# Designing a nanobody against a DUF3244 protein

The target is a DUF3244 domain-containing protein from Phocaeicola faecicola, and the sequence used here may represent just one domain.

Target sequence: MKKQVLFSLLFSLLTLISADAQTFFTIENNWKNTSNKDRNSPLLSIEKGQLTISSDKTIEGLCIKIKDTTGHLISQEEICLAANSPHLIPTETLSPGKYLVEIRKGDNYILGYLEK

Starting nanobody: QVQLQESGGGLVQPGGSLRLSCAASGLTFSAIWKGWFRQAPGKEREFVAMITSNSGFTDYADSVKGRFTISRDNGKNTVYLQMDSLKPEDTAVYYCAATSDPSGGWRSPDSYNSWGQGTQVTVSS

Predicted structure:
């Protein structure tokens, strides 16, 4: 009994420590607004270990690129980001490492750092 | 037009320290990130360190991690490279670089559109 509970707790802890604990950090936000800044800016966050993007306004033609730190393009998607409906940015196929995430519509962009 | 000027290079013994400075001159312009590269004789220019202008995020080449520290003073439009525990293999010309174009990666020299003239660092016993 105690060994089985201990193994389960250790396995759960090791899973948390060694799980896909990716981190995200915005390094540049150049999203221009017509009123107060940041009101129309998309938001990126890690939700339960998954990279998501959301906005309080619908954004059509939103381009999402993932690059390595030398600028090599790894993946790209173009979406319609519906207001208040978070979109999951696929990162499951990324090898462990450091990545740039570029979010763009026209001249508006957000540049982020993702560590997988 | 941003122009970059390095200073602080010199001759130092192994285990010693140097602090490099990179100052922008002319009208102030906010780059997205600034970095240090180095080039030893007969070798290609290699990434050393970078710092972002807004968030202060940093990245280092594995060969200098834990020994070198990049920092900035946005009020003086200056970036610094503190180099501790210097080794003979750190001998090189050190270049400051900056970019306002996020389309490349910060570890590639090709991603930088502004460069300093370089300052010599020599680590010799």
């Amino acid at each position: 009994m105690k060994k089985q509970v201990l193994f389960s707790l250790l396995f759960s802890l090791l899973t948390l420590i060694s799980a896909d604990a990716q981190t995200f950090f915005t390094i540049e936000n150049n999203w221009k607004n017509t009123s107060n800044k940041d009101r129309n800016s998309p938001l990126l966050s890690i939700e339960k270990g998954q990279l998501t993007i959301s906005s309080d306004k619908t954004i059509e033609g939103l381009c999402i690129k993932i690059k390595d730190t030398t600028g090599h393009l790894i993946s790209q998607e173009e979406i319609c980001l519906a207001a208040n409906s978070p979109h999951l940015i696929p990162t499951e196929t990324l090898s462990p490492g450091k990545y740039l995430v570029e979010i763009r519509k026209g001249d508006n962009y957000i540049l982020g750092y993702l560590e997988k | 037009q941003v122009q970059l000027q390095e200073s602080g290079g010199g001759l130092v013994q192994p285990g010693g320290s140097l602090r490099l400075s990179c100052a922008a001159s002319g009208l102030t312009f906010s780059a997205i990130w600034k970095g240090w590269f180095r080039q030893a004789p007969g070798k290609e220019r290699e990434f050393v360190a970078m710092i972002t202008s807004n968030s202060g995020f940093t990245d280092y080449a594995d060969s200098v991690k834990g020994r070198f520290t990049i920092s900035r003073d946005n009020g003086k439009n200056t970036v610094y490279l503190q180099m501790d525990s210097l080794k003979p293999e750190d001998t090189a010309v050190y270049y400051c670089a900056a970019t306002s174009d996020p389309s490349g990666g910060w570890r590639s020299p090709d991603s930088y559109n502004s460069w300093g003239q370089g300052t010599q660092v020599t680590v010799s016993s």

The site lies mostly on the target's strands, where hydrophobic and aromatic residues (I27, L100, Y109, L111, Y113) sit among charged ones (E28, K67, K98, E102, R104). A target loop adds T69, T70 and G71. At the start, the nanobody's CDR1 and CDR2 loops sit around target I27 and E28, while CDR3 meets the target loop and nearby strands.

Numbering runs sequentially along each chain, without an antibody scheme, and residues belong to the binder unless marked as the target's. All structures and binding effects here are computed, and only experiments could confirm them. Each candidate is compared with the reference, the best design so far.

## T52->S, P102->I and N113->D

This candidate is expected to reduce affinity. In CDR2, serine lacks threonine's methyl group and only grazes target I27. In CDR3, I102 gives up proline's packing against target Y109, while position 113 makes no lasting contact in either form. Looser packing may explain the loss, although W33 now reaches target I27.

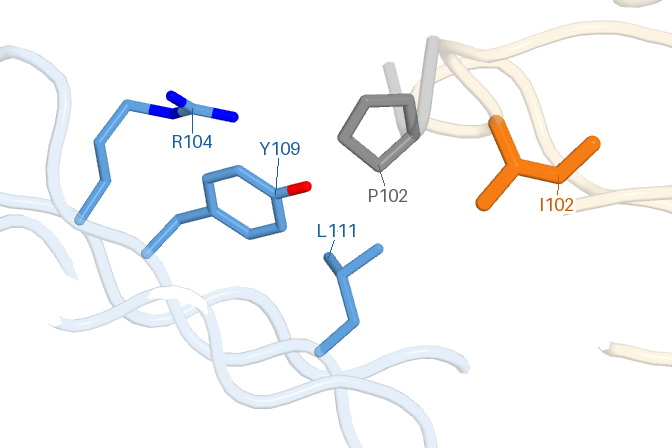
P102->I near target R104, Y109 and L111, with the old side chain gray, the new one orange and target residues blue. Throughout, dashed lines are the polar contacts of just the one model drawn; the description keeps to bonds found in a majority of the models.

## P102->I, W106->Y and S108->N

Together, these CDR3 mutations are expected to enhance affinity, and the candidate becomes the reference. The smaller Y106 loses tryptophan's contacts with target I27 and Y113, but keeps its packing against target T69 and L100 and its backbone bond to the former. N108 adds a hydrogen bond to the backbone of target T70, and G104 gains one to target G71. Since I102 merely brushes target L111, better bonding along the loop is a plausible explanation.

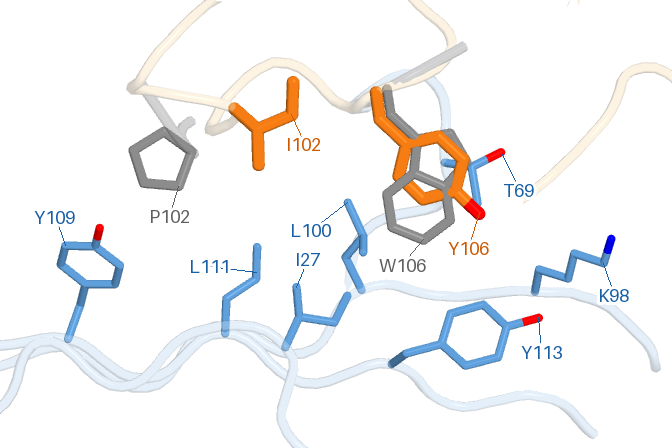
W106->Y and P102->I among target I27, T69, L100, Y109, L111 and Y113.

## W33->F and Y106->I

A large reduction in affinity is expected. In CDR1, the smaller F33 retains target L111 but loses target I27. I106 keeps its backbone bond to target T69 but stops packing against it, and the salt bridge from D59 to target K98 disappears. The larger aromatics probably fill this surface better.

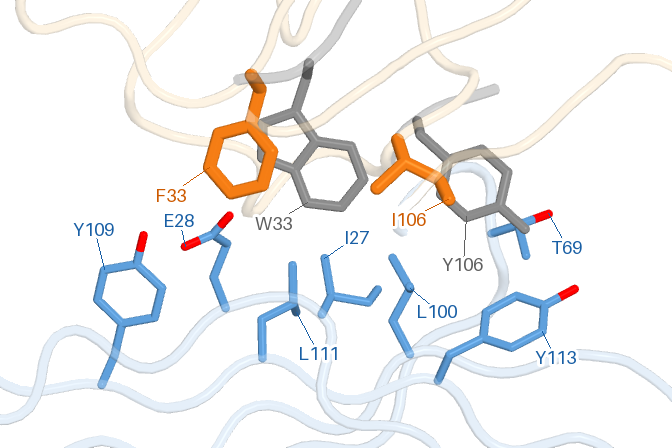
Y106->I and W33->F with target I27, T69, L100 and L111.

## T52->I and G105->D

This pair is expected to reduce affinity sharply. In the reference, T52 lightly touches target I27, and G105 lies near the target loop and target L100. Aspartate may be costly beside that leucine, but the candidate has no reliable modelled pose to show a cause.

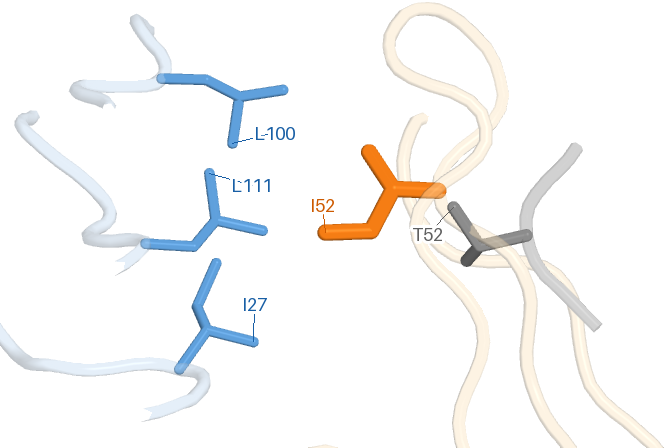
T52->I beside target I27, L100 and L111.

## S55->F, F57->N and G104->I

Affinity is expected to stay about the same, so the reference stands. In CDR2, N57 keeps contact with target Y113 but loses target F25 and I27, while the new ring of F55 meets target T26. I104 trades a backbone bond with target G71 for one with target K67. Gains and losses appear to cancel.

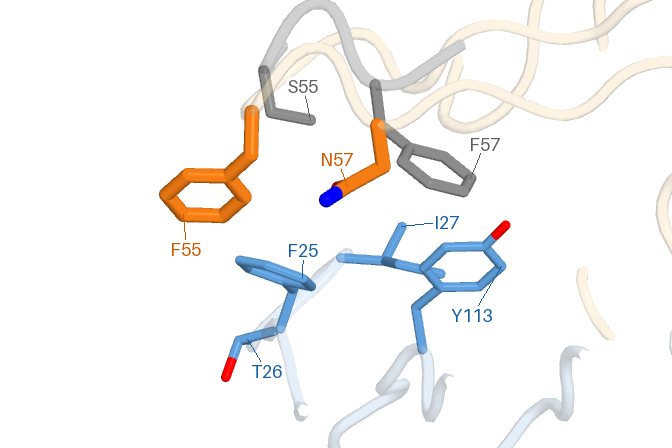
F57->N and S55->F against target F25, T26, I27 and Y113.

## G104->D and Y106->G

These mutations are expected to reduce affinity greatly. Both positions previously made backbone bonds to the target loop, and the new arrangement is uncertain. Glycine removes the ring that lay against target T69 and L100, and may also leave CDR3 too flexible.

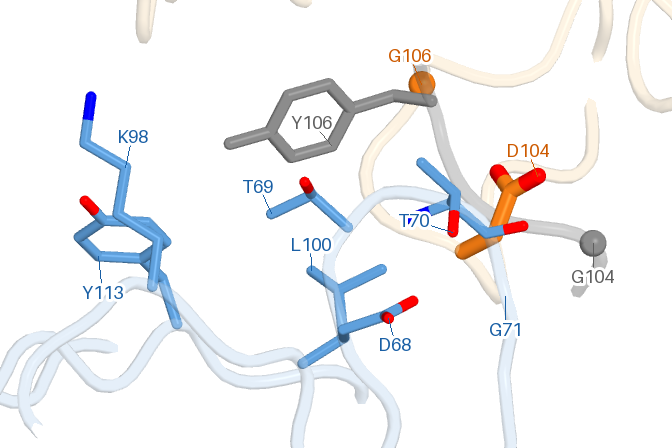
Y106->G and G104->D, laid onto the reference pose, near target T69, G71 and L100.

## I32->F, N54->I and G105->V

Expected affinity falls steeply. In the reference, I32 rests against target E28 and N54 bonds to the backbone of target I27. The mutations add bulk at 32 and 105 and remove a polar amide at 54, but without a dependable pose their effects remain unclear.

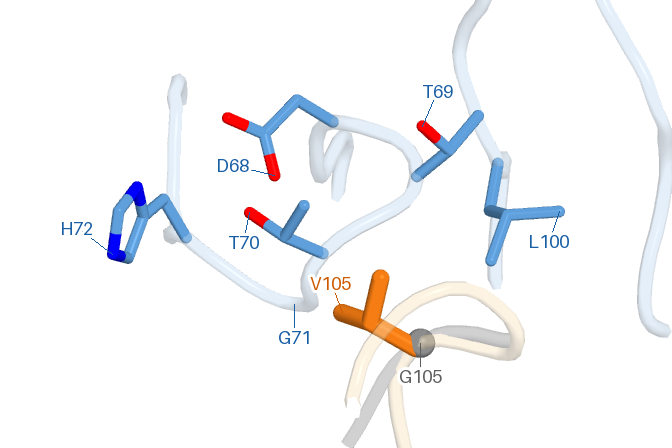
G105->V, laid onto the reference pose, beside target T69, T70, G71 and L100.

## G105->V and R107->P

The candidate is expected to reduce affinity. V105 packs against target K67, L100 and the loop that glycine only skimmed. However, proline has no backbone NH to donate, and position 107 loses its hydrogen bonds to target T69. G104 also loses its bond to target G71. Extra packing apparently fails to repay those losses.

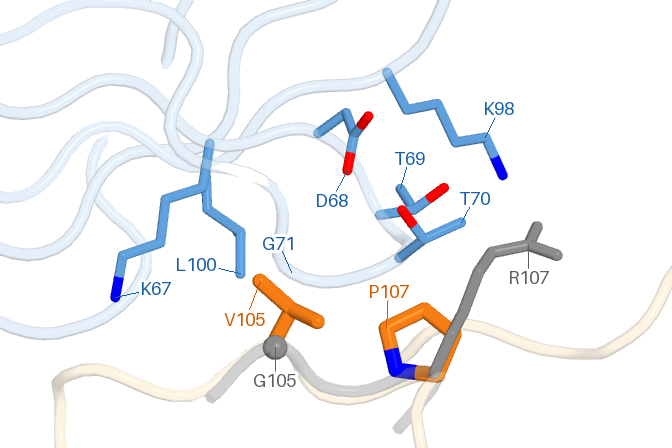
G105->V and R107->P with target K67, T69, T70, G71 and L100.

## N54->S and Y106->W

Here affinity is expected to be much reduced. The shorter S54 loses asparagine's bond to the backbone of target I27. W106 regains contact with target I27 and Y113, yet R107 loses a hydrogen bond to target T69 and D59 stops packing against target K98. The lost interactions may outweigh the broader ring, though neither mutation is tested alone.

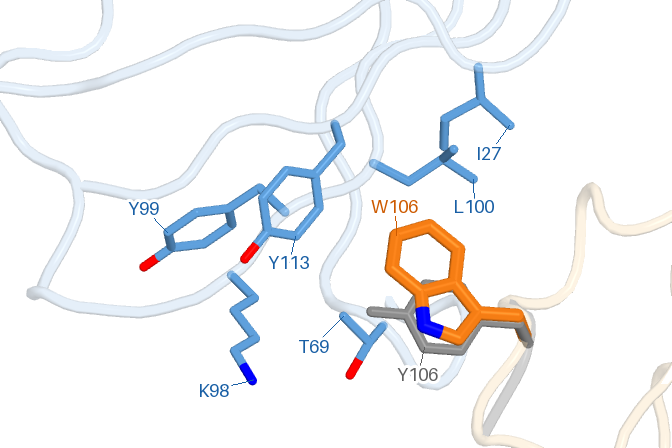
Y106->W among target I27, T69, K98, L100 and Y113.

## G105->Y and Y106->N

This combination is expected to reduce affinity strongly. Y105 takes over the packing against target T69 and L100 and reaches target Y113, but N106 has no stable contact. The backbone bonds from 104 and 106 to the target loop both vanish, suggesting that a ring one position earlier cannot preserve the loop pairing.

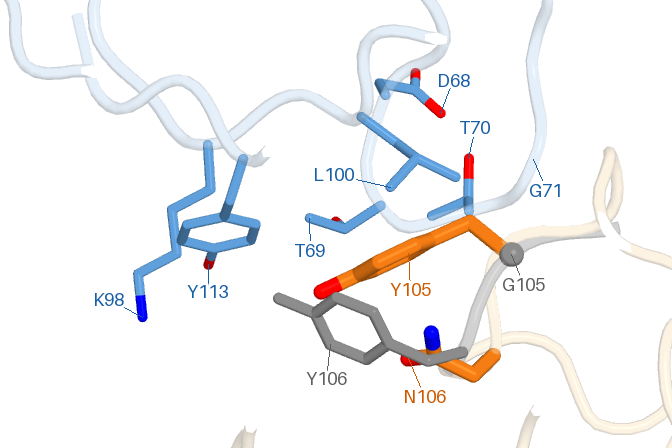
G105->Y and Y106->N near target T69, G71, L100 and Y113.

## G104->Y and G105->K

A large drop in affinity is expected, and the complex cannot be placed with confidence. Both glycines lay against the target loop, with G104 bonded to target G71. Large side chains could crowd this approach or disfavor backbone angles that glycine permits.

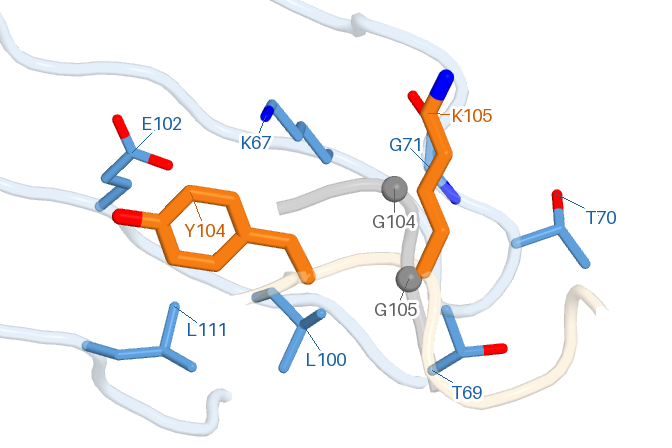
G104->Y and G105->K, laid onto the reference pose, near target K67, T69, G71 and L100.

## G56->T and R107->K

This pair is expected to enhance affinity, and both mutations enter the reference. K107 keeps the backbone bond and packing with target T69. It loses arginine's additional hydrogen bond, but also its close approach to the positive target K98. In CDR2, T56 brushes target I27 where glycine made no lasting contact, and elsewhere I102 gains packing against target L111. Less repulsion may contribute, though the pair shares the credit.

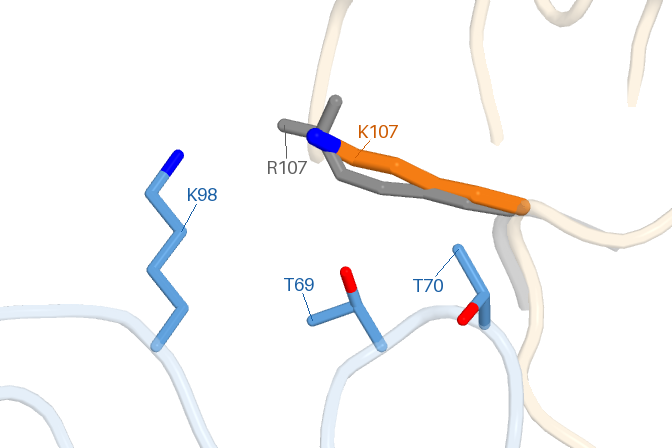
R107->K beside target T69, T70 and K98.

## S53->T and D59->Y

These CDR2 mutations are expected to reduce affinity severely. S53 only grazed target E28, whereas D59 formed a salt bridge with target K98. Neutral tyrosine cannot replace that charge pairing, a likely cause, although no trustworthy pose is available.

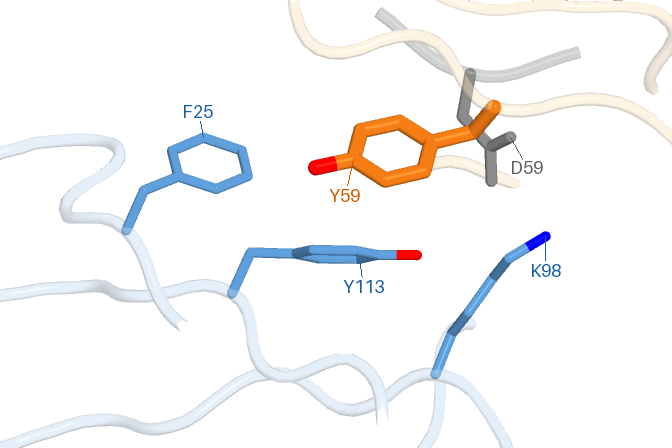
D59->Y with target F25, K98 and Y113.

## S53->N, G105->Y and Y106->E

The expected result is far lower affinity, with the binding geometry unresolved. Position 53 had little contact to lose. Crowding at 105, or a charge replacing the ring beside hydrophobic target L100, could be responsible.

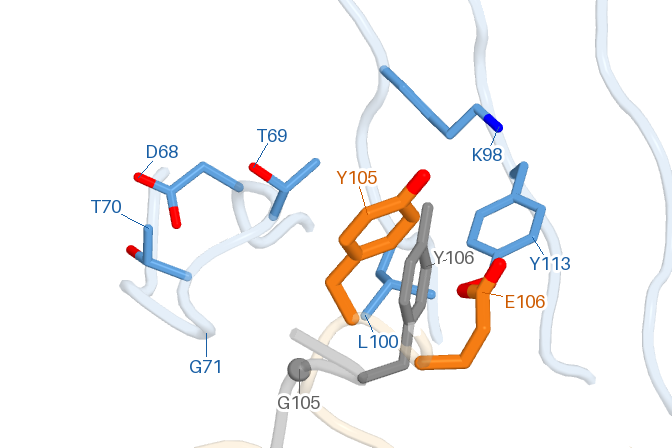
G105->Y and Y106->E near target T69, T70, G71 and L100.

## S100->N and I102->P

Affinity is expected to be enhanced, making this candidate the reference. In CDR3, N100 lightly touches target Y109, where serine had no regular contact. The restored P102 gives up isoleucine's packing with target E102 and L111, keeps target Y109, and gains a backbone hydrogen bond to target K67. Proline's rigid ring may help position that backbone.

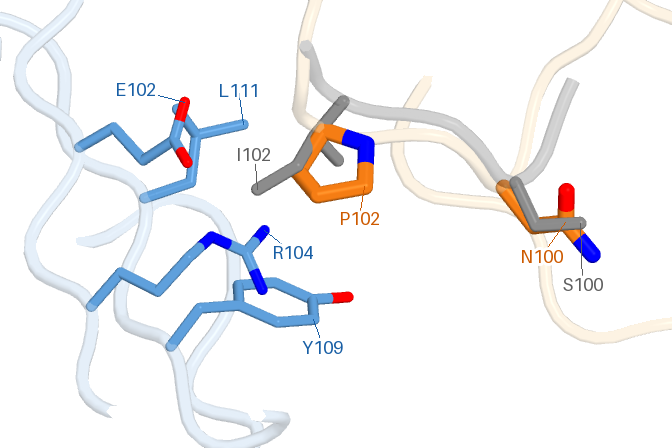
I102->P and S100->N with target E102, R104, Y109 and L111.

## I32->K and K107->R

Little change in affinity is expected, and the reference is retained. K32 rests against target E28 as isoleucine did, without forming a salt bridge. R107 recovers its extra hydrogen bond to target T69 but again approaches target K98, while P102 loses its bond to target K67. These effects may offset one another.

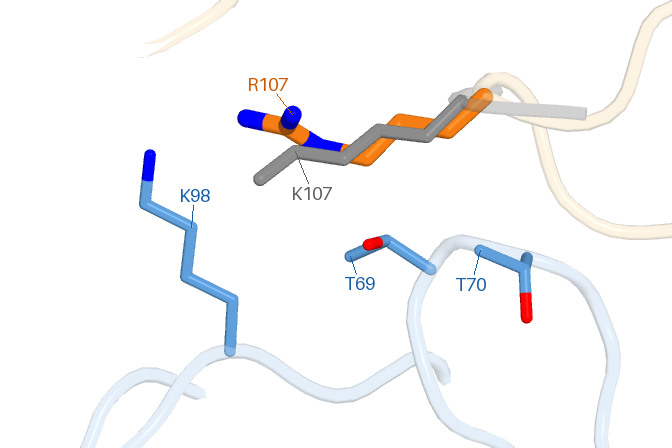
K107->R beside target T69, T70 and K98.

## What this target wants from a binder

The best design is the candidate made by S100->N and I102->P. Relative to the start, it carries G56->T, S100->N, W106->Y, R107->K and S108->N. Its expected affinity is greatly enhanced, and its interface is modelled with confidence.

Final sequence: QVQLQESGGGLVQPGGSLRLSCAASGLTFSAIWKGWFRQAPGKEREFVAMITSNSTFTDYADSVKGRFTISRDNGKNTVYLQMDSLKPEDTAVYYCAATNDPSGGYKNPDSYNSWGQGTQVTVSS

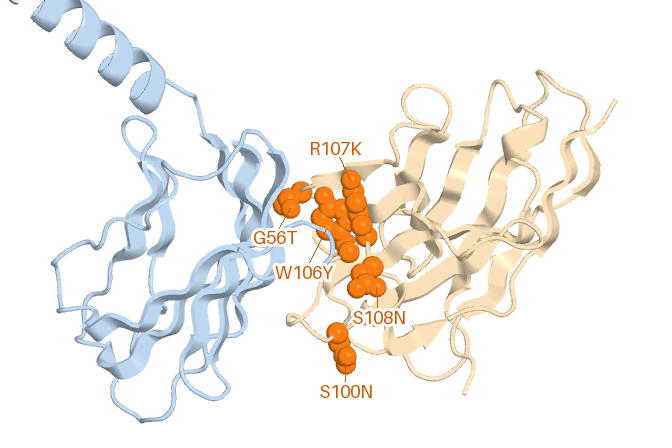
The final complex, with the target pale blue, the binder pale orange and side chains that differ from the start as orange spheres.

The predictions favor a CDR3 that hydrogen-bonds along the target loop. Y106 and K107 pair with the backbone of target T69, the tyrosine also covers target L100, and polar N108 bonds to target T70. Nearby, compact P102 meets target Y109 and joins S103 in making backbone bonds to target K67.

Across the strands, the favored design places hydrophobic rings on hydrophobic surfaces: W33 on target L100 and L111, and F57 on target Y113. I32 and T52 supply smaller packing groups against target E28 and I27, respectively. The predictions also favor keeping N54, which bonds to the backbone of target T26 and I27, and an acid at 59 opposite target K98.

Because mutations always come in groups, single-position lessons remain inferences. The predictions argue against replacing G105 or Y106, putting proline at 107, or removing the charge at 59, while 55, 57 and 104 tolerate at least one joint change. Added bulk is disfavored when it comes at the cost of hydrogen bonds to the target's backbone, unless other contacts make up the loss.